# Editing a nanobody against PAAR, side chain by side chain

The target is PAAR: MSSRPVIQGRAQILIGDTTSHGGVVISGSPTTTVEGRPIARVGDMVTCPLCKPHVFPIIEGLGAFTDNYMAVALHGHKIGCGATLIASSNSREE

The starting nanobody, numbered sequentially rather than by an antibody scheme: QLQLVETGGGLVKPGGSLRLSCVVSGFTSSNAVSAWVRQAPGKELEWVSTILPNYGITYYEDSVRGRFTISTDNAKNTLYLQMSSLKPEDTAVYYCAREDVDSGSGPFGYGPWGQGTQVTVSS

Folding the sequences together gives this model.
């Protein structure tokens, strides 16, 4: 069973992953997938049930690793409302 | 360059209805998130509604839920806000905002939003 990529000790974030506020990543790479799910990058959109306007971009990523000019987002990176991204429990670390 | 033009505002009595339109030009993506925000005199910007049409998702501020409906017409690059049961507290300049979901560059920020359209609810 394939594992989610880990970069510098942090799992890569994909569409469908959640946030510390209960939000969900809804957009990602047009080209690059992991486990059949697009990878998330700075600028990709995330919902948030708690913070208006309920949609925020990912604002933190690892600048050394880009996908289509956008820095790859990892576990613990932040979205515009301050929530942190959480790699799904469906990953190998279970 | 992205340009947003809001229309449809006016003076209306309490309980009345208006439909606001926002025509988008300089459009670059078929997958966008759009929103309406408003600013009452002397107040900060207040978020009203958000739509993600490709995901079938809409959100509404509690004070407008059930009275306002956000929608889009992709063929016309137009965002709408159907407002009904209008109240004096809905008086504001209404602005639309838009970002590309697939290559977004940040939160809904400080413009460039359009000139806005004035809605005045008064007897």
């Amino acid at each position: 069973m394939s594992s989610r990529p880990v970069i510098q000790g942090r799992a890569q974030i994909l569409i469908g992953d959640t946030t510390s506020h209960g939000g969900v990543v809804i957009s990602g790479s047009p080209t690059t997938t992991v486990e059949g799910r697009p990878i998330a990058r700075v600028g990709d959109m995330v919902t948030c049930p708690l913070c208006k306007p309920h949609v925020f971009p990912i604002i933190e990523g690892l600048g050394a690793f880009t996908d289509n000019y956008m820095a790859v987002a990892l576990h613990g990176h932040k979205i515009g409302c301050g929530a942190t991204l959480i790699a799904s429990s469906n990953s190998r670390e279970e | 360059q992205l340009q947003l033009v809001e229309t449809g505002g006016g003076l209306v009595k309490p309980g009345g209805s208006l439909r606001l339109s926002c025509v988008v030009s300089g459009f670059t993506s078929s997958n966008a998130v759009s929103a309406w925000v408003r600013q009452a005199p002397g107040k900060e910007l207040e978020w009203v509604s958000t739509i993600l049409p490709n995901y079938g998702i809409t959100y509404y501020e509690d004070s407008v839920r059930g009275r306002f409906t956000i929608s889009t017409d992709n063929a016309k690059n137009t965002l709408y806000l159907q407002m009904s049961s209008l109240k004096p507290e809905d008086t504001a300049v209404y602005y639309c905002a838009r970002e590309d979901v697939d290559s977004g560059s940040g939160p809904f920020g400080y413009g460039p939003w359009g000139q806005g359209t004035q809605v005045t609810v008064s007897s």

Every structure here is a computer prediction, and every outcome is calculated from the modelled interface rather than measured.

## Design 1: T50R and G104Q

The nanobody's T50, in CDR2, hydrogen-bonds to the backbone of PAAR's P53, while G104, in CDR3, grazes PAAR's G43, M45 and M70. If T50R and G104Q are made, predicted binding is poorer.

The model no longer settles on a reliable placement for the nanobody. Arginine may be too long to reproduce threonine's hydrogen bond, though the added bulk at 104 could also matter. The starting design remains the incumbent, the best so far.

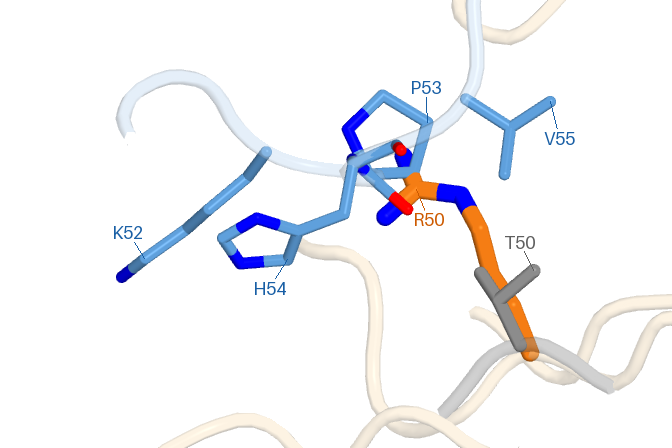
T50R overlaid on the earlier pose near PAAR's K52, P53, H54 and V55, with the old side chain gray, the new one orange and target residues blue. Each close-up shows one of several predicted models, with close polar atoms joined by dashes; the text follows the consensus of the predictions, so the two can differ.

## Design 2: V101D and D102E

In CDR3, V101 rests against the target's M45, and D102 brushes the target's S27 and G28. Relative to the incumbent, V101D with D102E is predicted to strongly disfavor complex formation.

No dependable binding geometry emerges. D102E only lengthens an acid, so the likelier cause is V101D, which puts a water-loving carboxylate against a nonpolar methionine.

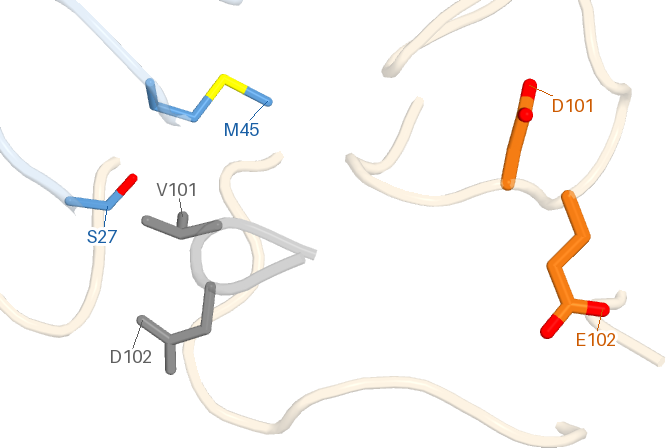
V101D and D102E superimposed on the earlier pose, beside PAAR's S27 and M45.

## Design 3: I57L

I57, in CDR2, has no consistent contact with the target. Where I57L is made, the nanobody's predicted affinity climbs.

The leucine just reaches PAAR's T47. Moving the side chain's branch one carbon outward may improve the local fit, although so light a contact is only a partial explanation. I57L is carried forward.

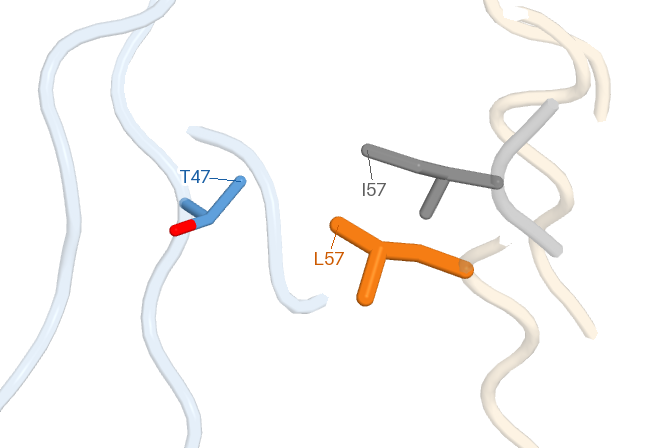
I57L next to PAAR's T47.

## Design 4: T58I and E99Q

T58, in CDR2, makes no lasting contact with PAAR, and E99, in CDR3, lightly touches its M45. The computed effect of T58I and E99Q on binding, judged against the incumbent, is a large reduction.

The modelled complex is too uncertain to read contacts from. One edit removes a hydroxyl that might help shape CDR2 and the other removes a charge, but this pair cannot separate their effects. The incumbent stays.

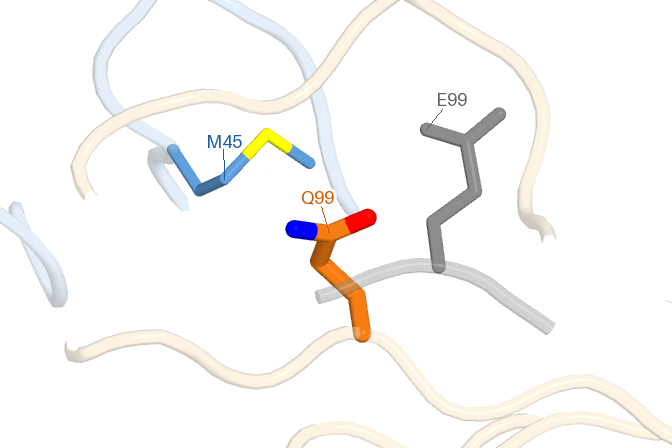
E99Q beside PAAR's M45.

## Design 5: F108L and Y110S

Two CDR3 aromatics change: F108, which lies against the target's P53, and Y110, which has no regular partner on the target. If F108L and Y110S are made, binding is expected to be better.

L108 keeps the contact with PAAR's P53, and S110 stays off the interface. An aliphatic side chain apparently suffices against the proline's nonpolar ring. The unchanged contacts do not explain the gain or assign it to either edit. Both join the incumbent.

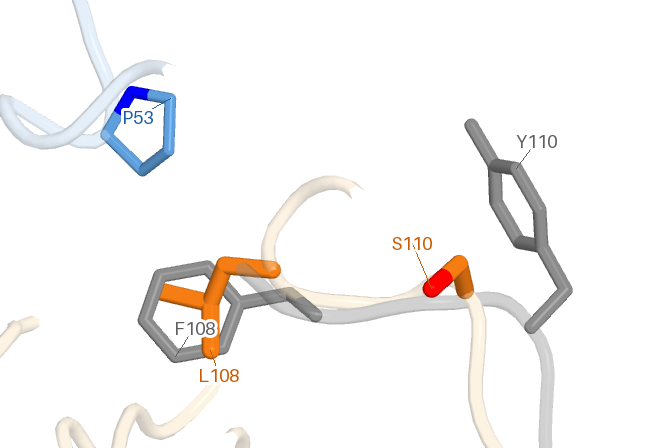
F108L and Y110S with PAAR's P53.

## Design 6: E99Q and S105G

In CDR3, E99 grazes PAAR's M45, while S105 skims both that methionine and PAAR's G43. Relative to the incumbent, E99Q with S105G seems to favor complex formation in the model.

Q99 keeps its light touch, and G105 has no steady contact. Glycine may let the loop bend more comfortably. E99Q also appears in the much poorer design 4, so the accompanying edit or the surrounding sequence evidently matters. Both edits are kept.

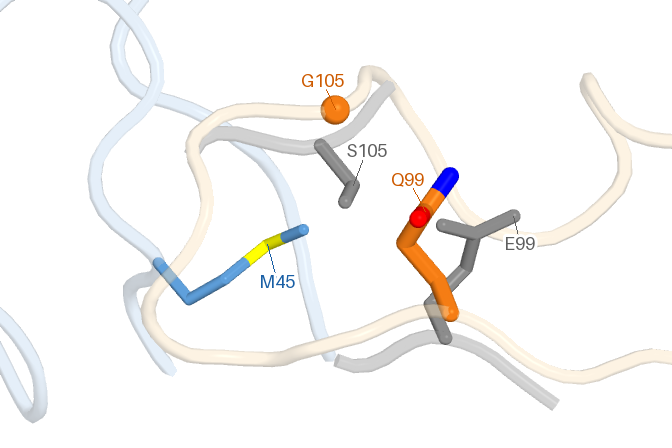
S105G and E99Q near PAAR's M45.

## Design 7: L57K and P107G

The nanobody's L57 brushes PAAR's T47, and P107, in CDR3, sits against PAAR's P57. Where L57K and P107G are made, modelled affinity drops sharply.

K57 has no stable contact, G107 only grazes PAAR's M45 and P57, and the nanobody's L52 loses its packing against PAAR's I26. Two gains fail to compensate: Q99 settles against PAAR's M45, and G105 forms a backbone-to-backbone hydrogen bond with PAAR's G43. Losing proline's rigid ring plausibly loosens CDR3, though the lysine may contribute. Neither edit is kept.

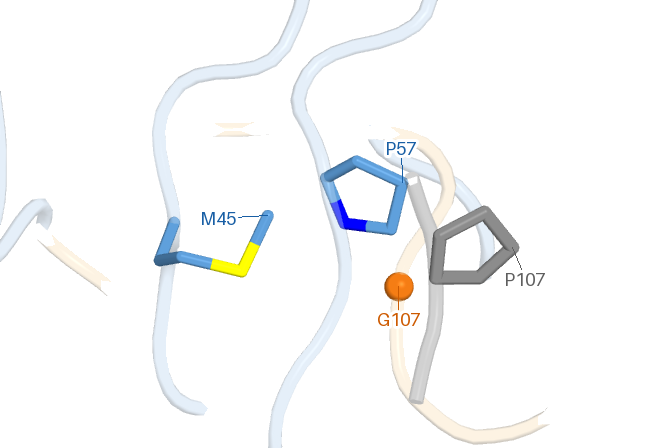
P107G with PAAR's M45 and P57.

## Design 8: Y59F and D102N

Y59, in CDR2, leans on the target's H54, and D102 lightly meets the target's S27. The predicted effect of Y59F and D102N, judged against the incumbent, is a reduction in binding.

Both new residues keep those contacts, which leaves the decline unexplained. The tyrosine's hydroxyl or the aspartate's charge may help in a less direct way. The incumbent is unchanged.

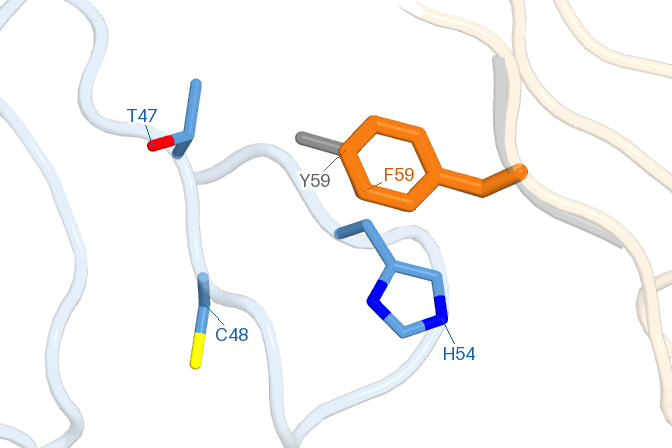
Y59F among PAAR's T47, C48 and H54.

## Design 9: G109E

G109, in CDR3, has no persistent contact with PAAR. If G109E is made, predicted binding is poorer.

The glutamate does add a contact, lying against PAAR's P53. A proline ring offers nothing to balance a negative charge, however, and the loop may also miss glycine's flexibility. The edit is dropped.

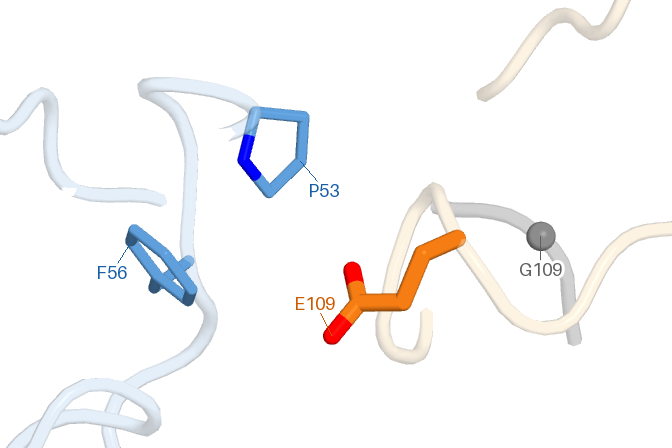
G109E near PAAR's P53 and F56.

## Design 10: Y55T and Y59I

In CDR2, Y55 presses against PAAR's I26 and hydrogen-bonds to its backbone, while Y59 rests on PAAR's H54. Relative to the incumbent, Y55T with Y59I is predicted to heavily disfavor complex formation.

The nanobody's position becomes uncertain. Short, branched side chains probably cannot match the reach or flat surface of the tyrosines, though which loss matters more is unknown. Both tyrosines stay.

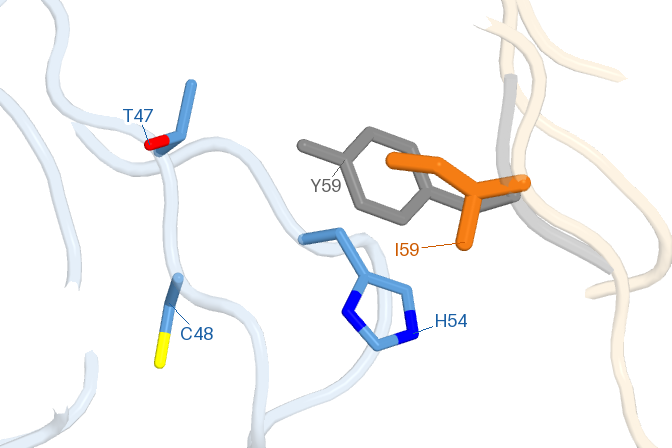
Y59I laid over the earlier pose, with PAAR's T47, C48 and H54.

## Design 11: D102T and P107G

D102 sits at the edge of PAAR's S27, and P107 nestles against PAAR's P57. Where D102T and P107G are made, computed affinity falls steeply.

T102 makes no steady contact, and G107 retains only a faint one with the target proline. Q99 again packs against PAAR's M45 without rescuing the design. A second large loss involving P107G points toward the missing ring, although neither pair isolates it. The incumbent holds.

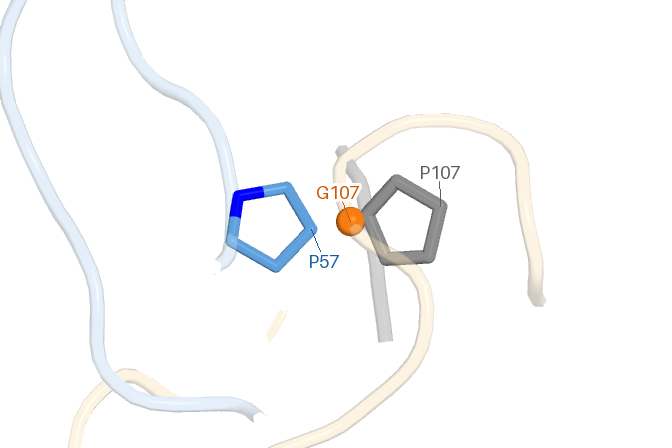
P107G opposite PAAR's P57.

## Design 12: V33E and L52R

V33, in CDR1, and L52, in CDR2, both lie against the target's V55, and L52 also meets the target's I26. The expected effect of V33E and L52R on binding is a large reduction from the incumbent.

The model finds no convincing arrangement of the two proteins. Valine and isoleucine side chains offer no polar partners, so covering them with charged groups probably costs hydration with little in return. Both edits are discarded.

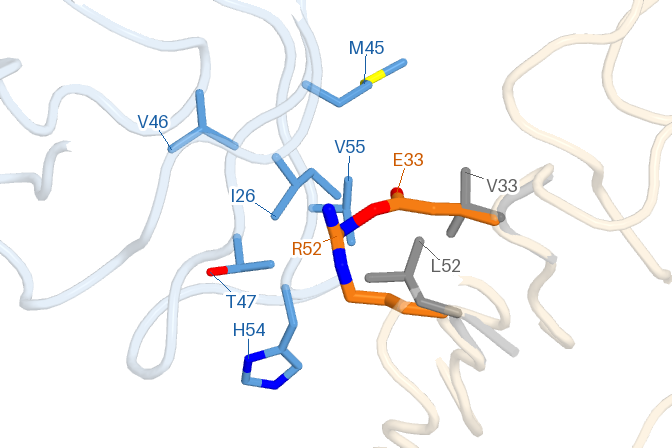
L52R and V33E overlaid on the earlier pose, with PAAR residues including I26, M45 and V55.

## Design 13: L108W and G109D

L108 rests on PAAR's P53, while its neighbor G109 has no regular target contact. If L108W and G109D are made, binding is predicted to be much poorer.

There is no trustworthy pose to inspect. Both phenylalanine and leucine fit at 108, but tryptophan may be too bulky. An acid at 109 is also suspect, given the result for G109E alone. Neither edit goes forward.

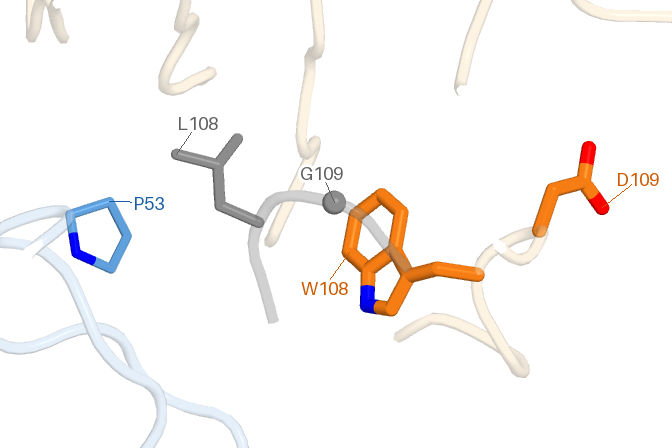
L108W and G109D superimposed on the earlier pose at PAAR's P53.

## Design 14: L52T and G104N

L52 spans PAAR's I26 and V55, and G104 skims PAAR's G43 and M70. Relative to the incumbent, L52T with G104N seems to strongly disfavor the modelled complex.

The new contacts cannot be read reliably. Threonine is shorter and more polar than leucine and may fail to bridge the two nonpolar residues, while asparagine could crowd CDR3. The incumbent remains.

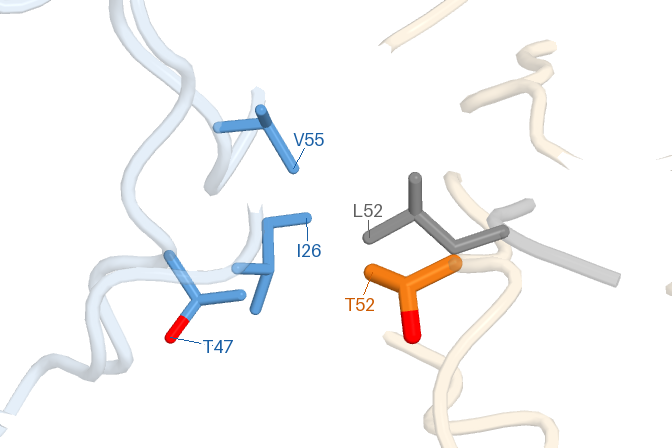
L52T with PAAR's I26, T47 and V55.

## Design 15: L57R and S110G

The nanobody's L57 lightly touches PAAR's T47, and S110 has no consistent target contact. Where L57R and S110G are made, predicted affinity slips a long way.

R57 keeps the light touch and G110 stays clear of the target. Elsewhere, Q99 gains packing against PAAR's M45, but P107 loses its hold on PAAR's P57. Either the new charge or the extra flexibility may shift how CDR3 sits. The pair is set aside.

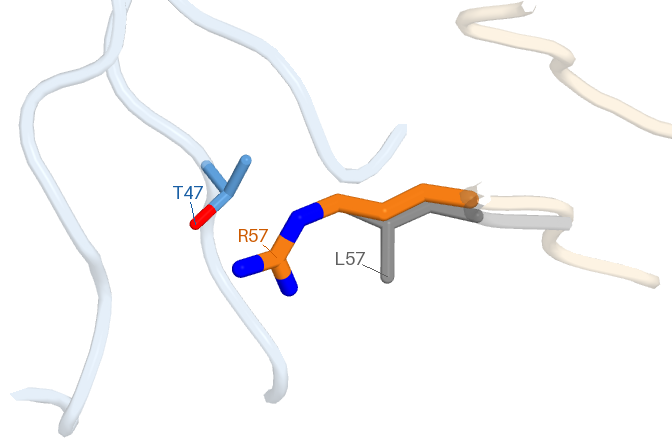
L57R beside PAAR's T47.

## Design 16: P107L

P107, the nanobody's partner for PAAR's P57, now changes on its own. The computed effect of P107L on binding, judged against the incumbent, is a large reduction.

The leucine lies against PAAR's P53 instead. L52 also loses its packing with PAAR's I26, and V101 loses a backbone hydrogen bond to PAAR's S27. Being nonpolar is apparently not enough here. Together with the glycine variants, this suggests that proline's shape and stiffness help align the wider interface. P107 stays.

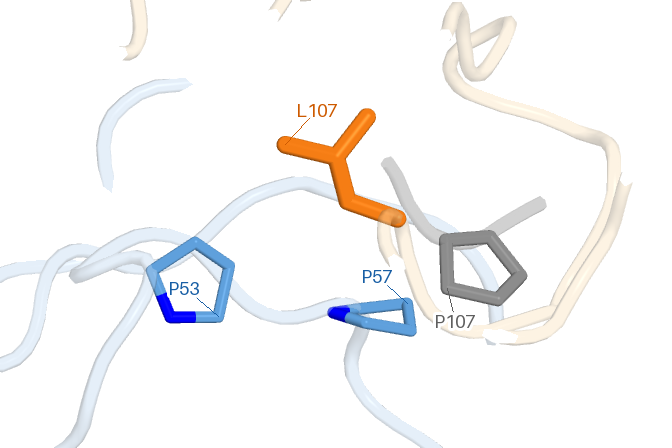
P107L with PAAR's P53 and P57.

## Design 17: L52D and Y55E

L52 covers the target's I26 and V55, while Y55 meets the same isoleucine through both packing and a hydrogen bond to its backbone. If L52D and Y55E are made, binding is expected to be far poorer.

No well-defined complex results. The likely reason is that two acids give up nonpolar contact and may repel each other as well. Neither is adopted.

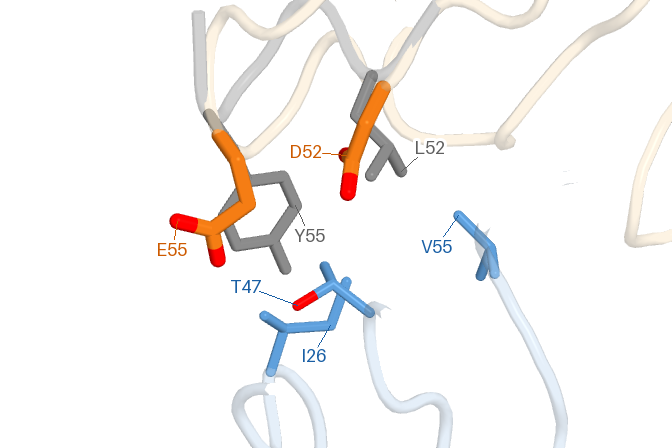
L52D and Y55E laid over the earlier pose, near PAAR's I26, T47 and V55.

## Design 18: Y55L and V101K

Y55 rests on PAAR's I26 and bonds to its backbone. V101 lies against PAAR's I26 and M45 and makes a backbone hydrogen bond to its S27. Relative to the incumbent, Y55L with V101K is predicted to greatly disfavor complex formation.

The model cannot place the nanobody with confidence. Leucine has no hydroxyl to offer, and lysine brings a charge to a nonpolar patch, so either could be responsible. The incumbent stands.

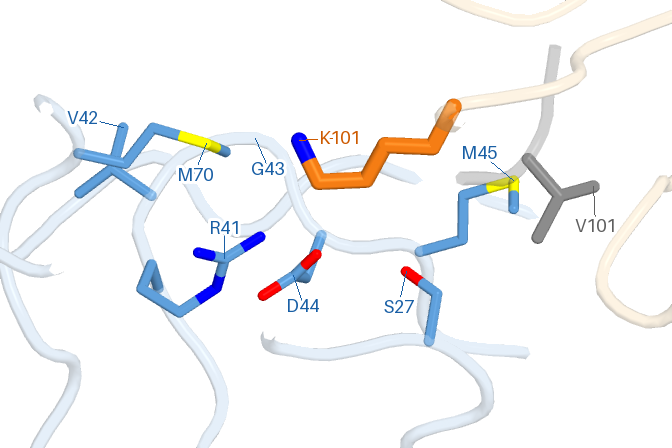
V101K amid PAAR residues including S27, D44, M45 and M70.

## The final design

The best overall is design 6, which carries I57L, E99Q, S105G, F108L and Y110S. Its predicted binding is far better than that of the starting nanobody, though confidence in its modelled interface is only moderate.

Its sequence is: QLQLVETGGGLVKPGGSLRLSCVVSGFTSSNAVSAWVRQAPGKELEWVSTILPNYGLTYYEDSVRGRFTISTDNAKNTLYLQMSSLKPEDTAVYYCARQDVDSGGGPLGSGPWGQGTQVTVSS

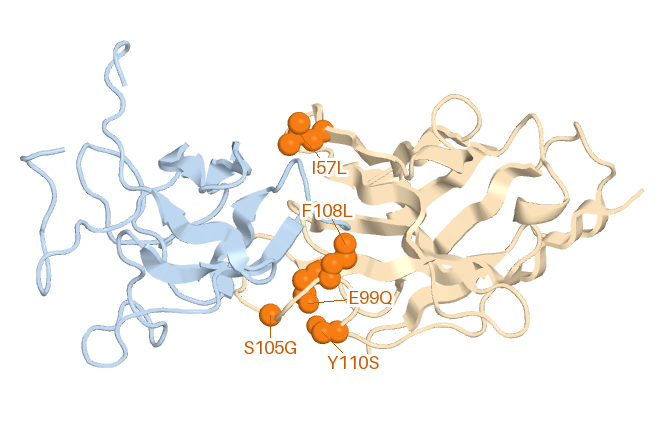
The whole final complex, with PAAR pale blue, the nanobody pale orange and the side chains that differ from the start as orange spheres.

## What PAAR wants from a binder

The predictions favor nonpolar side chains over PAAR's I26, M45 and V55, supplied by the nanobody's V33, L52 and V101. They also favor tyrosines at nanobody positions 55 and 59, against PAAR's I26 and H54 respectively. Hydrogen bonds supplement this packing: T50 and Y55 reach the target's backbone, and V101's backbone reaches the target's S27.

In CDR3, proline at 107, facing PAAR's P57, is the best-supported preference, and leucine at 108 is enough to cover PAAR's P53. Two framework residues take part but are never varied. W47 lies along PAAR's K52, P53 and H54, and E61 forms a salt bridge with that lysine.

The predicted gains come from modest edits around this core: leucine at nanobody position 57 on its own, and the pairs F108L with Y110S and E99Q with S105G. The predictions argue against replacing P107 or putting an acid at 109. Designs that add charge at nanobody positions 33, 50, 52, 55, 57 or 101, or enlarge G104, also fare worse, although those edits always come in pairs. An extra contact is no guarantee of better predicted binding, especially when established packing is lost along the way.